The target is a DUF1488 domain-containing protein from Paraburkholderia aspalathi, possibly a single domain of it. The site is mostly beta strand, with adjoining loops, and mixes acidic side chains with hydrophobic ones.

Target sequence: MEIVFPTPDAVSFEDGHAVFDAIVDGEPVNCLITEGALSAAALVDHIIPRKEAFSIGRSSIFEAVTRILKASPGVPVVLTWADLTMASVSAS

Starting nanobody, numbered sequentially along the chain: QVQLVESGGGVVQAGGSLRLSCAASGSDFSRDRMAWYRQAPGNVRRLVAAISADGRVTNYEDSVRGRFTISRDNAENTVSLQMNSLKPEDTAIYYCNVLDIDLDKGTLHSSWGQGTQVTVSS

Predicted structure:
């Protein structure tokens, strides 16, 4: 499975969440990163712009999206706060 | 089930204009993100323009910014793409996309049209 993630300028920020496409084996799969997931991925204790939060948390976001896509190829992805925090908490 | 029907494609000379329209049936899309994608020969399908549910947020691929305008009519359940100053590199199959975002259930449902061909001759 080949997954290609967008550059930062191809990510749109709508109503507090981020939307982009992951190209999975040449086909676009819609991904939505919730506001909570952005905050969790950025690991900051103050309000910051959503584009900045995405930039800080980019590696965590893309890693989590990759896991979901490998489990459910071609299915649109919703990444939530729980997807980032519950997995991290469980590991400790 | 959601059905998307694109129209407005065709053959046009460089510098010309076309307006694509996508009519959605089967449910009310006034709360969904709508978008146009295109796939040129030998390339992957890529976003051209997107518009938020309330119409307040738009996003455009850099190569079409200032030439293409996405709009929606929620009363008619339609999304349109006005394409001006067309260039041969705009030649592609154009697809309508609707993204149903249900944050209460934590689900996304993506729907695609069959595509409409746009050919720009020099």
């Amino acid at each position: 499975m080949e997954i290609v993630f967008p550059t930062p300028d191809a990510v749109s920020f709508e109503d507090g969440h981020a939307v982009f496409d992951a190209i999975v084996d040449g086909e676009p799969v819609n991904c939505l990163i919730t506001e909570g997931a952005l905050s969790a991925a950025a690991l900051v204790d103050h309000i910051i712009p959503r584009k900045e939060a995405f930039s800080i948390g980019r590696s965590s976001i893309f890693e989590a999206v990759t896991r979901i896509l490998k489990a459910s190829p071609g299915v649109p992805v919703v990444l939530t706060w729980a997807d980032l925090t519950m997995a991290s908490v469980s590991a400790s | 089930q959601v059905q998307l029907v694109e129209s407005g494609g065709g053959v046009v000379q460089a510098g010309g204009s076309l307006r694509l329209s996508c009519a959605a049936s089967g449910s009310d899309f006034s709360r969904d993100r709508m978008a146009w994608y295109r796939q040129a020969p030998g390339n992957v399908r890529r976003l051209v323009a997107a518009i938020s549910a309330d119409g307040r947020v738009t996003n455009y691929e850099d190569s079409v910014r200032g030439r293409f305008t996405i709009s929606r009519d929620n009363a008619e359940n339609t999304v349109s793409l006005q394409m001006n100053s067309l260039k041969p590199e705009d030649t592609a199959i154009y697809y309508c996309n609707v993204l149903d975002i249900d944050l209460d259930k934590g689900t996304l449902h993506s729907s695609w049209g069959q595509g409409t061909q746009v050919t720009v001759s020099s």

Every structure and every effect on binding here is computed, and none is measured.

In the starting model, the binder's R33 (CDR1) and R45 (framework) form salt bridges with target E14 and E27, while its framework Y37 hydrogen-bonds to target D21 and N30. CDR3 sits against target P28, N30, L32, P76 and V78. The binder's D54 and D62 lie near like charges, target D15 and D9 respectively. All mutations are in the binder, and each round starts from the best design so far, the parent sequence.

Following F29I, V57T and H109Y, predicted affinity increases over the starting design. Positions 29 (CDR1) and 109 (CDR3) have no lasting target contact before or after, and 57 (CDR2) still only grazes target F13 and E14. The binder's R33 now also packs against E14, but the contacts don't single out a responsible mutation. All three carry forward.

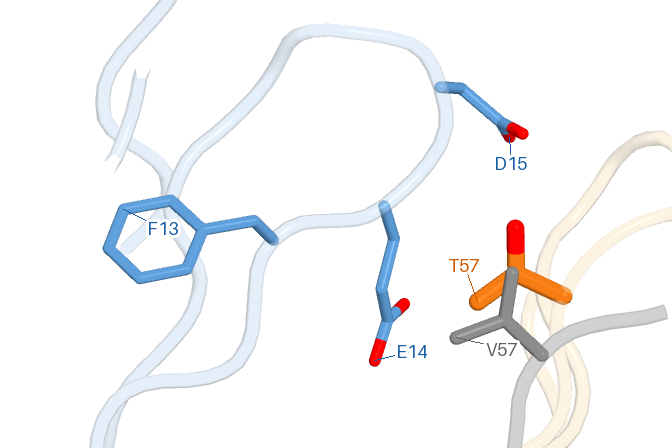
V57T near target F13, E14 and D15, with the old side chain gray, the new one orange and target residues blue. Only one of the repeated predictions is pictured each time, with dashes for its possible hydrogen bonds; the discussion ignores those that don't recur across predictions.

T57Y, N59H and G106W probably impair binding, according to the model, and the variant cannot be docked reliably. In the parent, N59 (CDR2) rests on target S12, while T57 and G106 (CDR3) lie at the rim. Crowding by the added rings is plausible but unproven, and the parent stays.

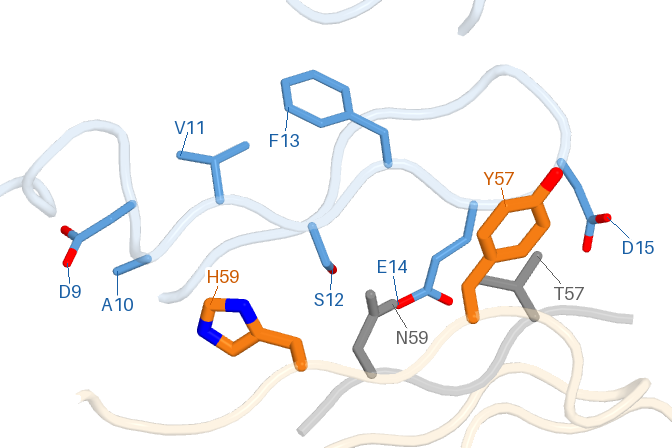
N59H and T57Y beside target residues D9 to D15.

The predicted consequence of T107K is greatly strengthened binding. This CDR3 position only brushes target V78 as either residue. Next door, L108 gains contact with target N30, while binder N59 loses S12. Lysine may help seat the loop or suit the target's overall negative charge, but no direct contact explains the gain. It joins the parent sequence.

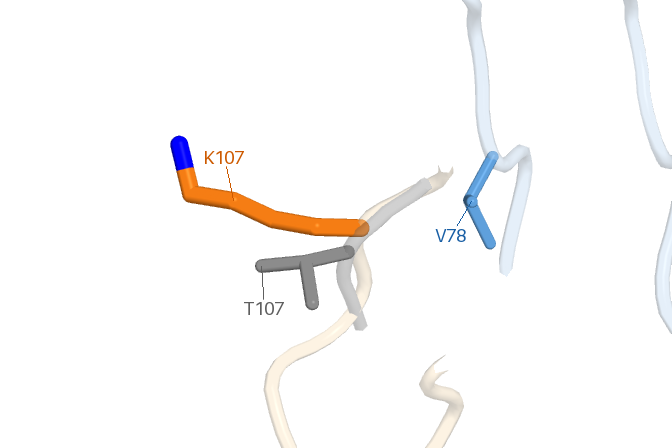
T107K beside target V78.

Relative to the parent, R31K with L103P and G106R is expected to bind far worse. Position 31 (CDR1) stays out of contact, P103 (CDR3) keeps the leucine's contact with target H17, and R106 reaches target T80. However, L108 loses target N30. Adding a proline and removing a glycine could restrict the shapes CDR3 can take.

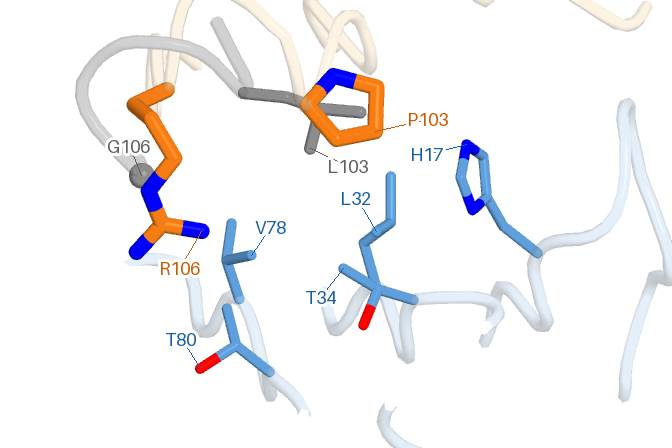
L103P and G106R with target H17, L32, T34, V78 and T80.

With S52H, L99T and L103S, computed affinity drops sharply, and no dependable complex emerges. In the parent these positions lie against target E14, N30 and H17 respectively. The variant enlarges a small CDR2 residue and strips hydrophobic surface from CDR3, and either could be responsible.

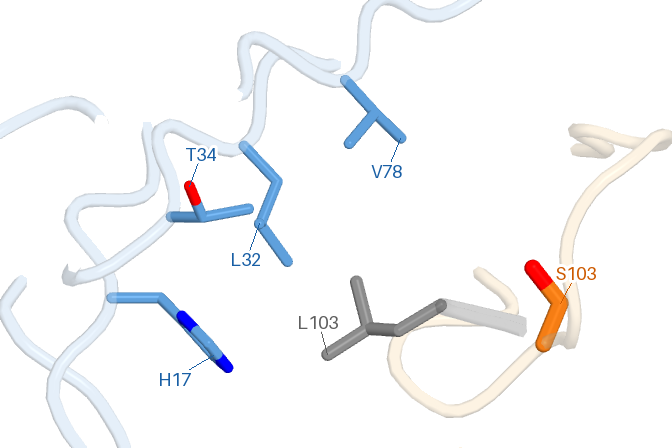
L103S overlaid on the parent's pose, near target H17, L32 and T34.

L103S, G106I and K107R are predicted to impair binding severely, again leaving the placement uncertain. Serine offers less surface than the leucine that meets target H17, and isoleucine removes glycine's flexibility near target V78. The charge at 107 is retained, but the three effects can't be separated.

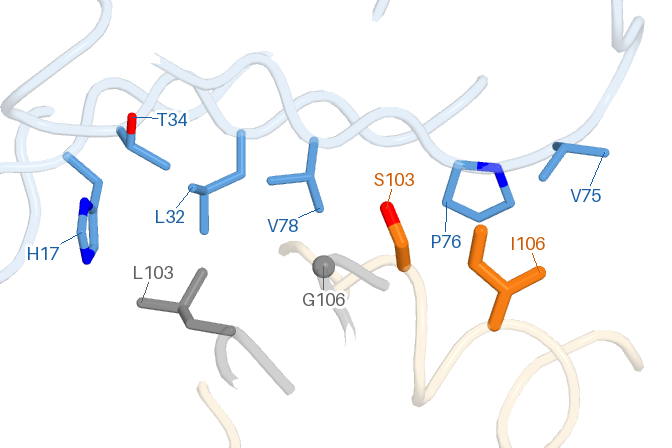
L103S and G106I overlaid on the parent's pose, near target H17, L32, P76 and V78.

For D32S, D54S and R56S, the modelled consequence is stronger binding. D54 in CDR2 faces target D15, acid against acid. S54 instead hydrogen-bonds to D15 through both side chain and backbone, and neighbouring A53 adds a backbone hydrogen bond. S56 just reaches D15, and binder position 32 remains out of contact. Replacing repulsion with hydrogen bonds is the likeliest explanation, and all three serines enter the parent sequence.

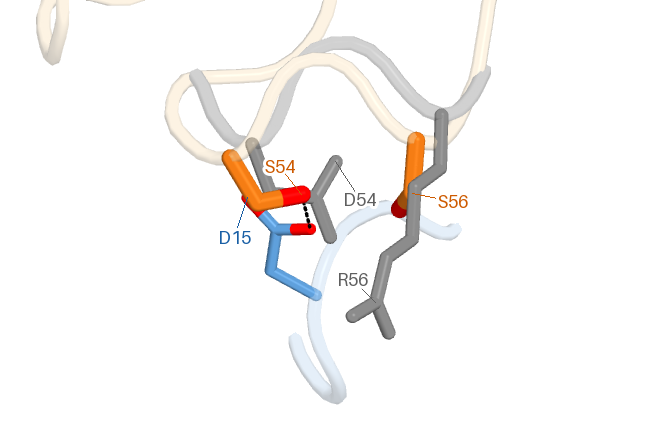
D54S and R56S beside target D15.

Compared with this parent, R33I with S54G and L103W probably binds much worse, as the prediction settles on no trustworthy arrangement. Isoleucine can't replace R33's salt bridge to target E14, and glycine has no hydroxyl for D15. Tryptophan adds bulk where L103 now only skims target H17, L32 and T34.

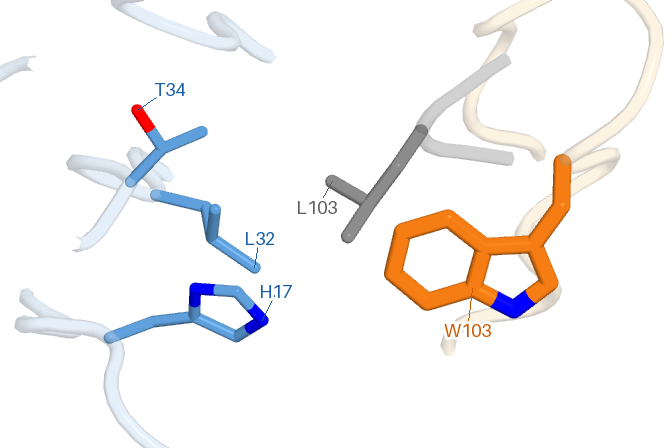
L103W overlaid on the parent's pose, near target H17, L32 and T34.

Predicted affinity after L108E falls steeply, with no reliable docking. The parent's leucine nestles among target N30, L32, P76, V77 and V78, a largely nonpolar patch. Glutamate would have to shed water there without a positive partner. Because this is a lone mutation, it shows clearly how sensitive the position is.

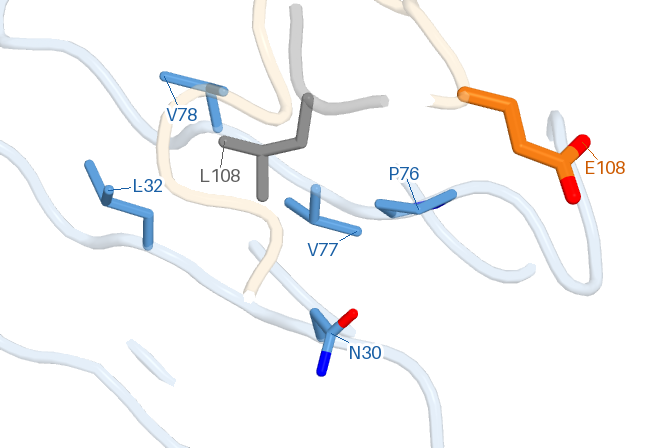
L108E overlaid on the parent's pose, among target N30, L32, P76, V77 and V78.

S52N, K107R and L108Q together are expected to harm binding badly. N52 gives up packing on target E14 and merely grazes D15, and R107 has no consistent contact. Q108 hydrogen-bonds to the target's P76 backbone and keeps V78, but loses N30, L32 and V77. The binder shifts, breaking its Y37 bond to N30 and its R45 salt bridge to E27. New hydrogen bonds from binder N59 and N97 apparently don't compensate.

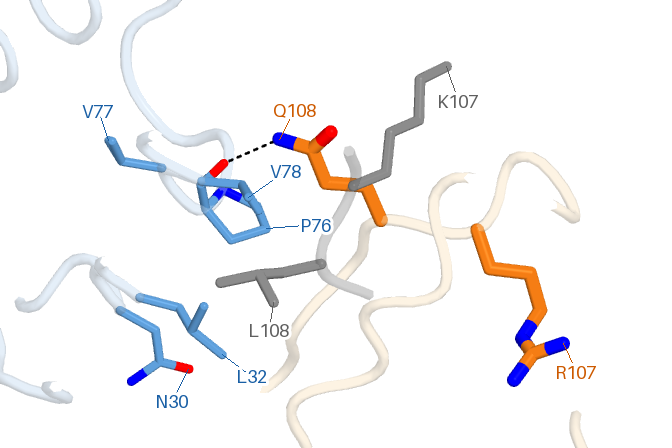
L108Q and K107R with target N30, L32, P76, V77 and V78.

The computed result of A53S, L103F and L108W is greatly weakened binding. S53 retains the backbone bond to target D15, and F103 rests on target T34. Like glutamine, W108 bonds to the P76 backbone and keeps V78 while losing N30, L32 and V77. Despite added hydrogen bonds elsewhere, the variant is dropped, which suggests that this patch needs leucine's shape as well as its hydrophobicity.

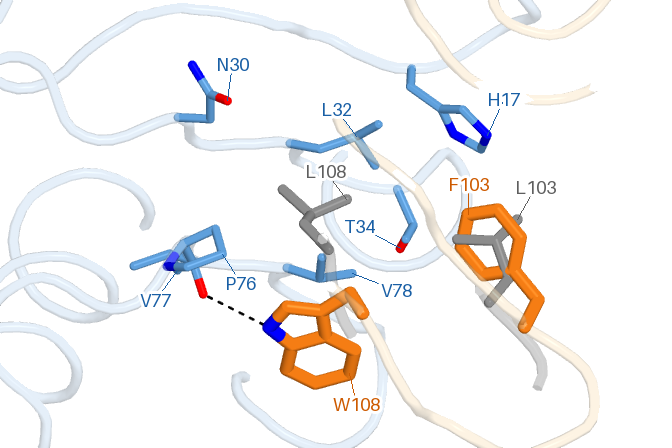
L108W and L103F with target H17, L32, T34, P76 and V78.

Against the parent, S54V with N59G and I101P is predicted to bind far worse. Valine keeps the backbone bond to target D15 but can't make the side-chain one. Glycine forfeits N59's current packing on target S12 and hydrogen bond to E14. P101 still meets target L32, though CDR3 resettles and L108 loses V78. Any of these could contribute.

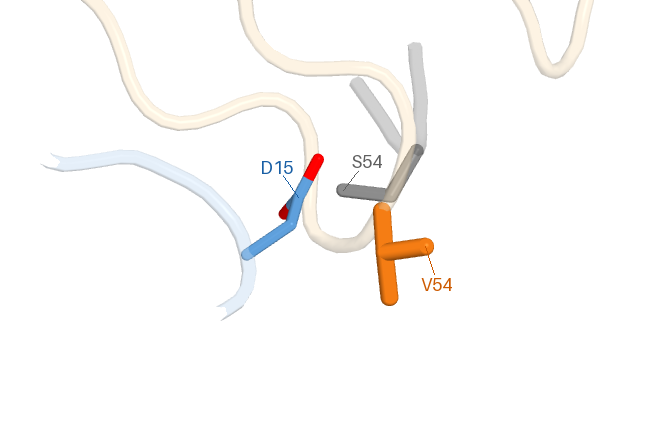
S54V beside target D15.

Modelled affinity decreases markedly with N97D, L103F and S110Q, all in CDR3. D97 loses a faint contact with target N30, and F103 lies against target H17. Q110 trades serine's hydrogen bond to N30 for contact with target P76. Binder L99 also leaves N30 and W112 leaves target P28, so loosening around N30 is a reasonable reading.

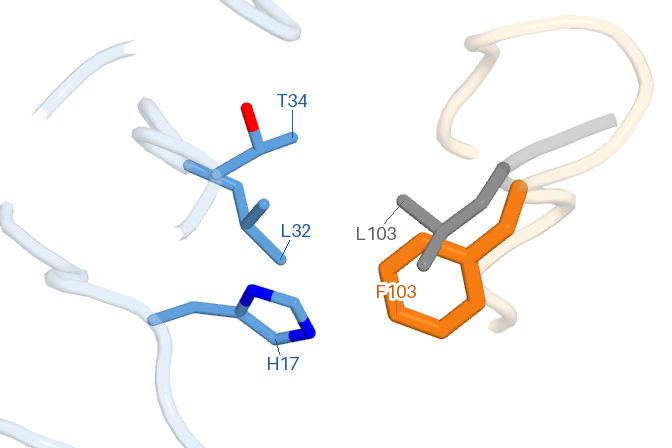
L103F near target H17, L32 and T34.

S54D probably weakens binding in the model. Restoring the original aspartate puts a negative charge back beside target D15 and removes the hydrogen bonds from both 54 and A53. This isolates one of the three earlier serine mutations and supports S54 as a contributor to that gain. The parent keeps its serine.

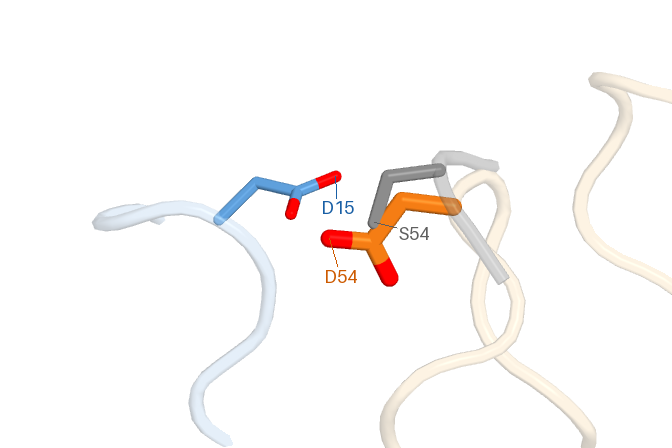
S54D beside target D15.

The expected consequence of R33G is much weaker binding, with no convincing complex. Arginine pairs its charge with target E14 and packs against both E14 and V19. Glycine does neither and may also loosen CDR1, so the side chain looks important, though charge and packing aren't tested separately.

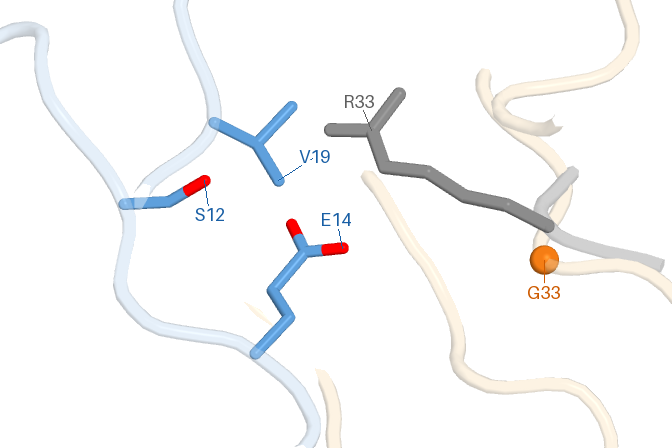
R33G overlaid on the parent's pose, near target S12, E14 and V19.

Relative to the parent, S54P is computed to bind far worse. Proline makes no lasting target contact, and A53 loses its bond to target D15 too. With neither a hydroxyl nor a backbone NH, proline has nothing to donate to the carboxylate, and it may distort the CDR2 turn.

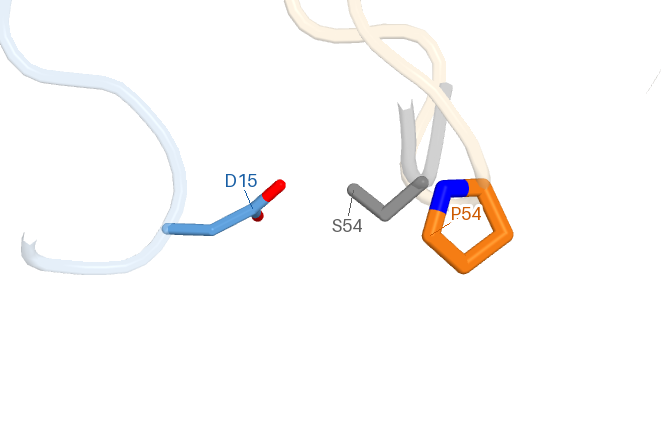
S54P beside target D15.

After L99N, I101V and L103I, predicted affinity is much lower and the binder's position is unresolved. In the parent, L99 covers target N30, I101 meets target L32, and L103 lightly touches H17, L32 and T34. Two of the swaps look conservative, but the combination reduces and reshapes CDR3's hydrophobic face, which may spoil its fit.

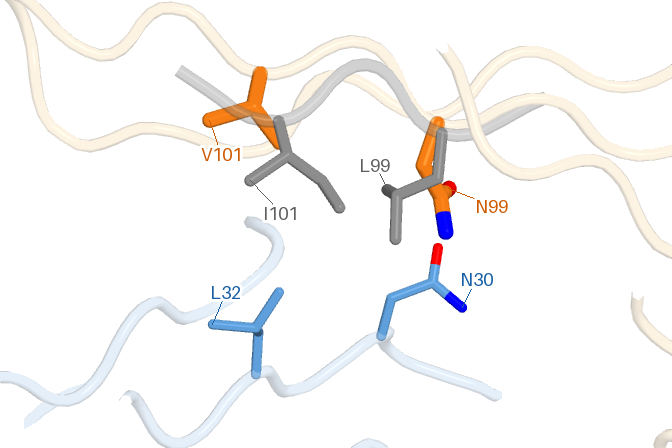
L99N and I101V overlaid on the parent's pose, near target N30 and L32.

A53L, S54P and L103I are predicted to impair binding heavily. L53 only skims target E14 and D15, and P54 touches D15, but the hydrogen bonds from both positions are gone. I103 just reaches target H17, and L108 trades target V78 for C31. S54P alone already causes a large predicted loss, so the other two can't be judged.

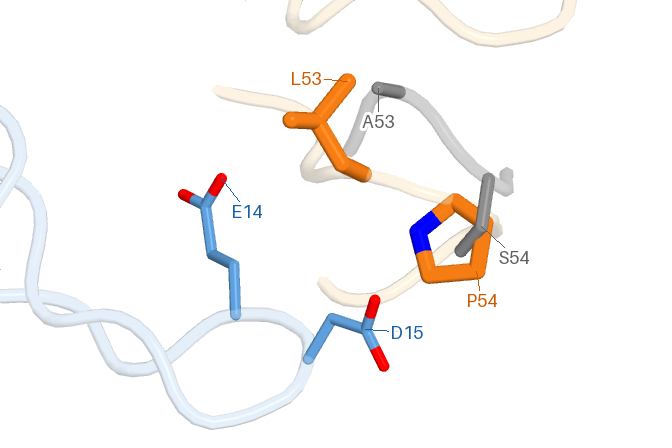
S54P and A53L beside target E14 and D15.

The best design overall is the parent sequence from round 7. It carries F29I, D32S, D54S, R56S, V57T, T107K and H109Y, has a confidently modelled interface, and is predicted to bind far better than the start.

Final sequence: QVQLVESGGGVVQAGGSLRLSCAASGSDISRSRMAWYRQAPGNVRRLVAAISASGSTTNYEDSVRGRFTISRDNAENTVSLQMNSLKPEDTAIYYCNVLDIDLDKGKLYSSWGQGTQVTVSS

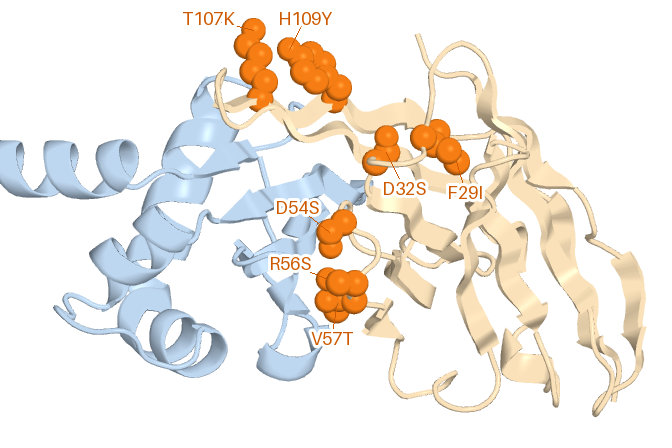
The final complex, with the target pale blue, the binder pale orange and side chains that differ from the start as orange spheres.

For this target, the predictions favor a binder that complements the acidic residues and fits the nonpolar patch closely. Single mutations give the firmest support: arginine at 33 for target E14 and V19, serine at 54 to donate hydrogen bonds to D15, leucine at 108 for the patch around L32, P76 and V78, and lysine at 107, whose mechanism remains unclear.

The modelled interface also rests on binder Y37, L99 and S110 around target N30, I101 on L32, S52 and N59 at E14, R45 at E27, and V44 and W112 at G26 and P28. These are untested or changed only in combination, so keeping them is prudent, but their individual worth is unknown. The same caution applies to L103 and G106. Binder D62 still lies near target D9, and no round addresses that repulsion.

The predictions argue against an acid or proline at 54, losing the arginine at 33, and an acid at 108, with less direct evidence against glutamine or tryptophan there. They give no reason to accept a new hydrogen bond at the cost of L108's packing.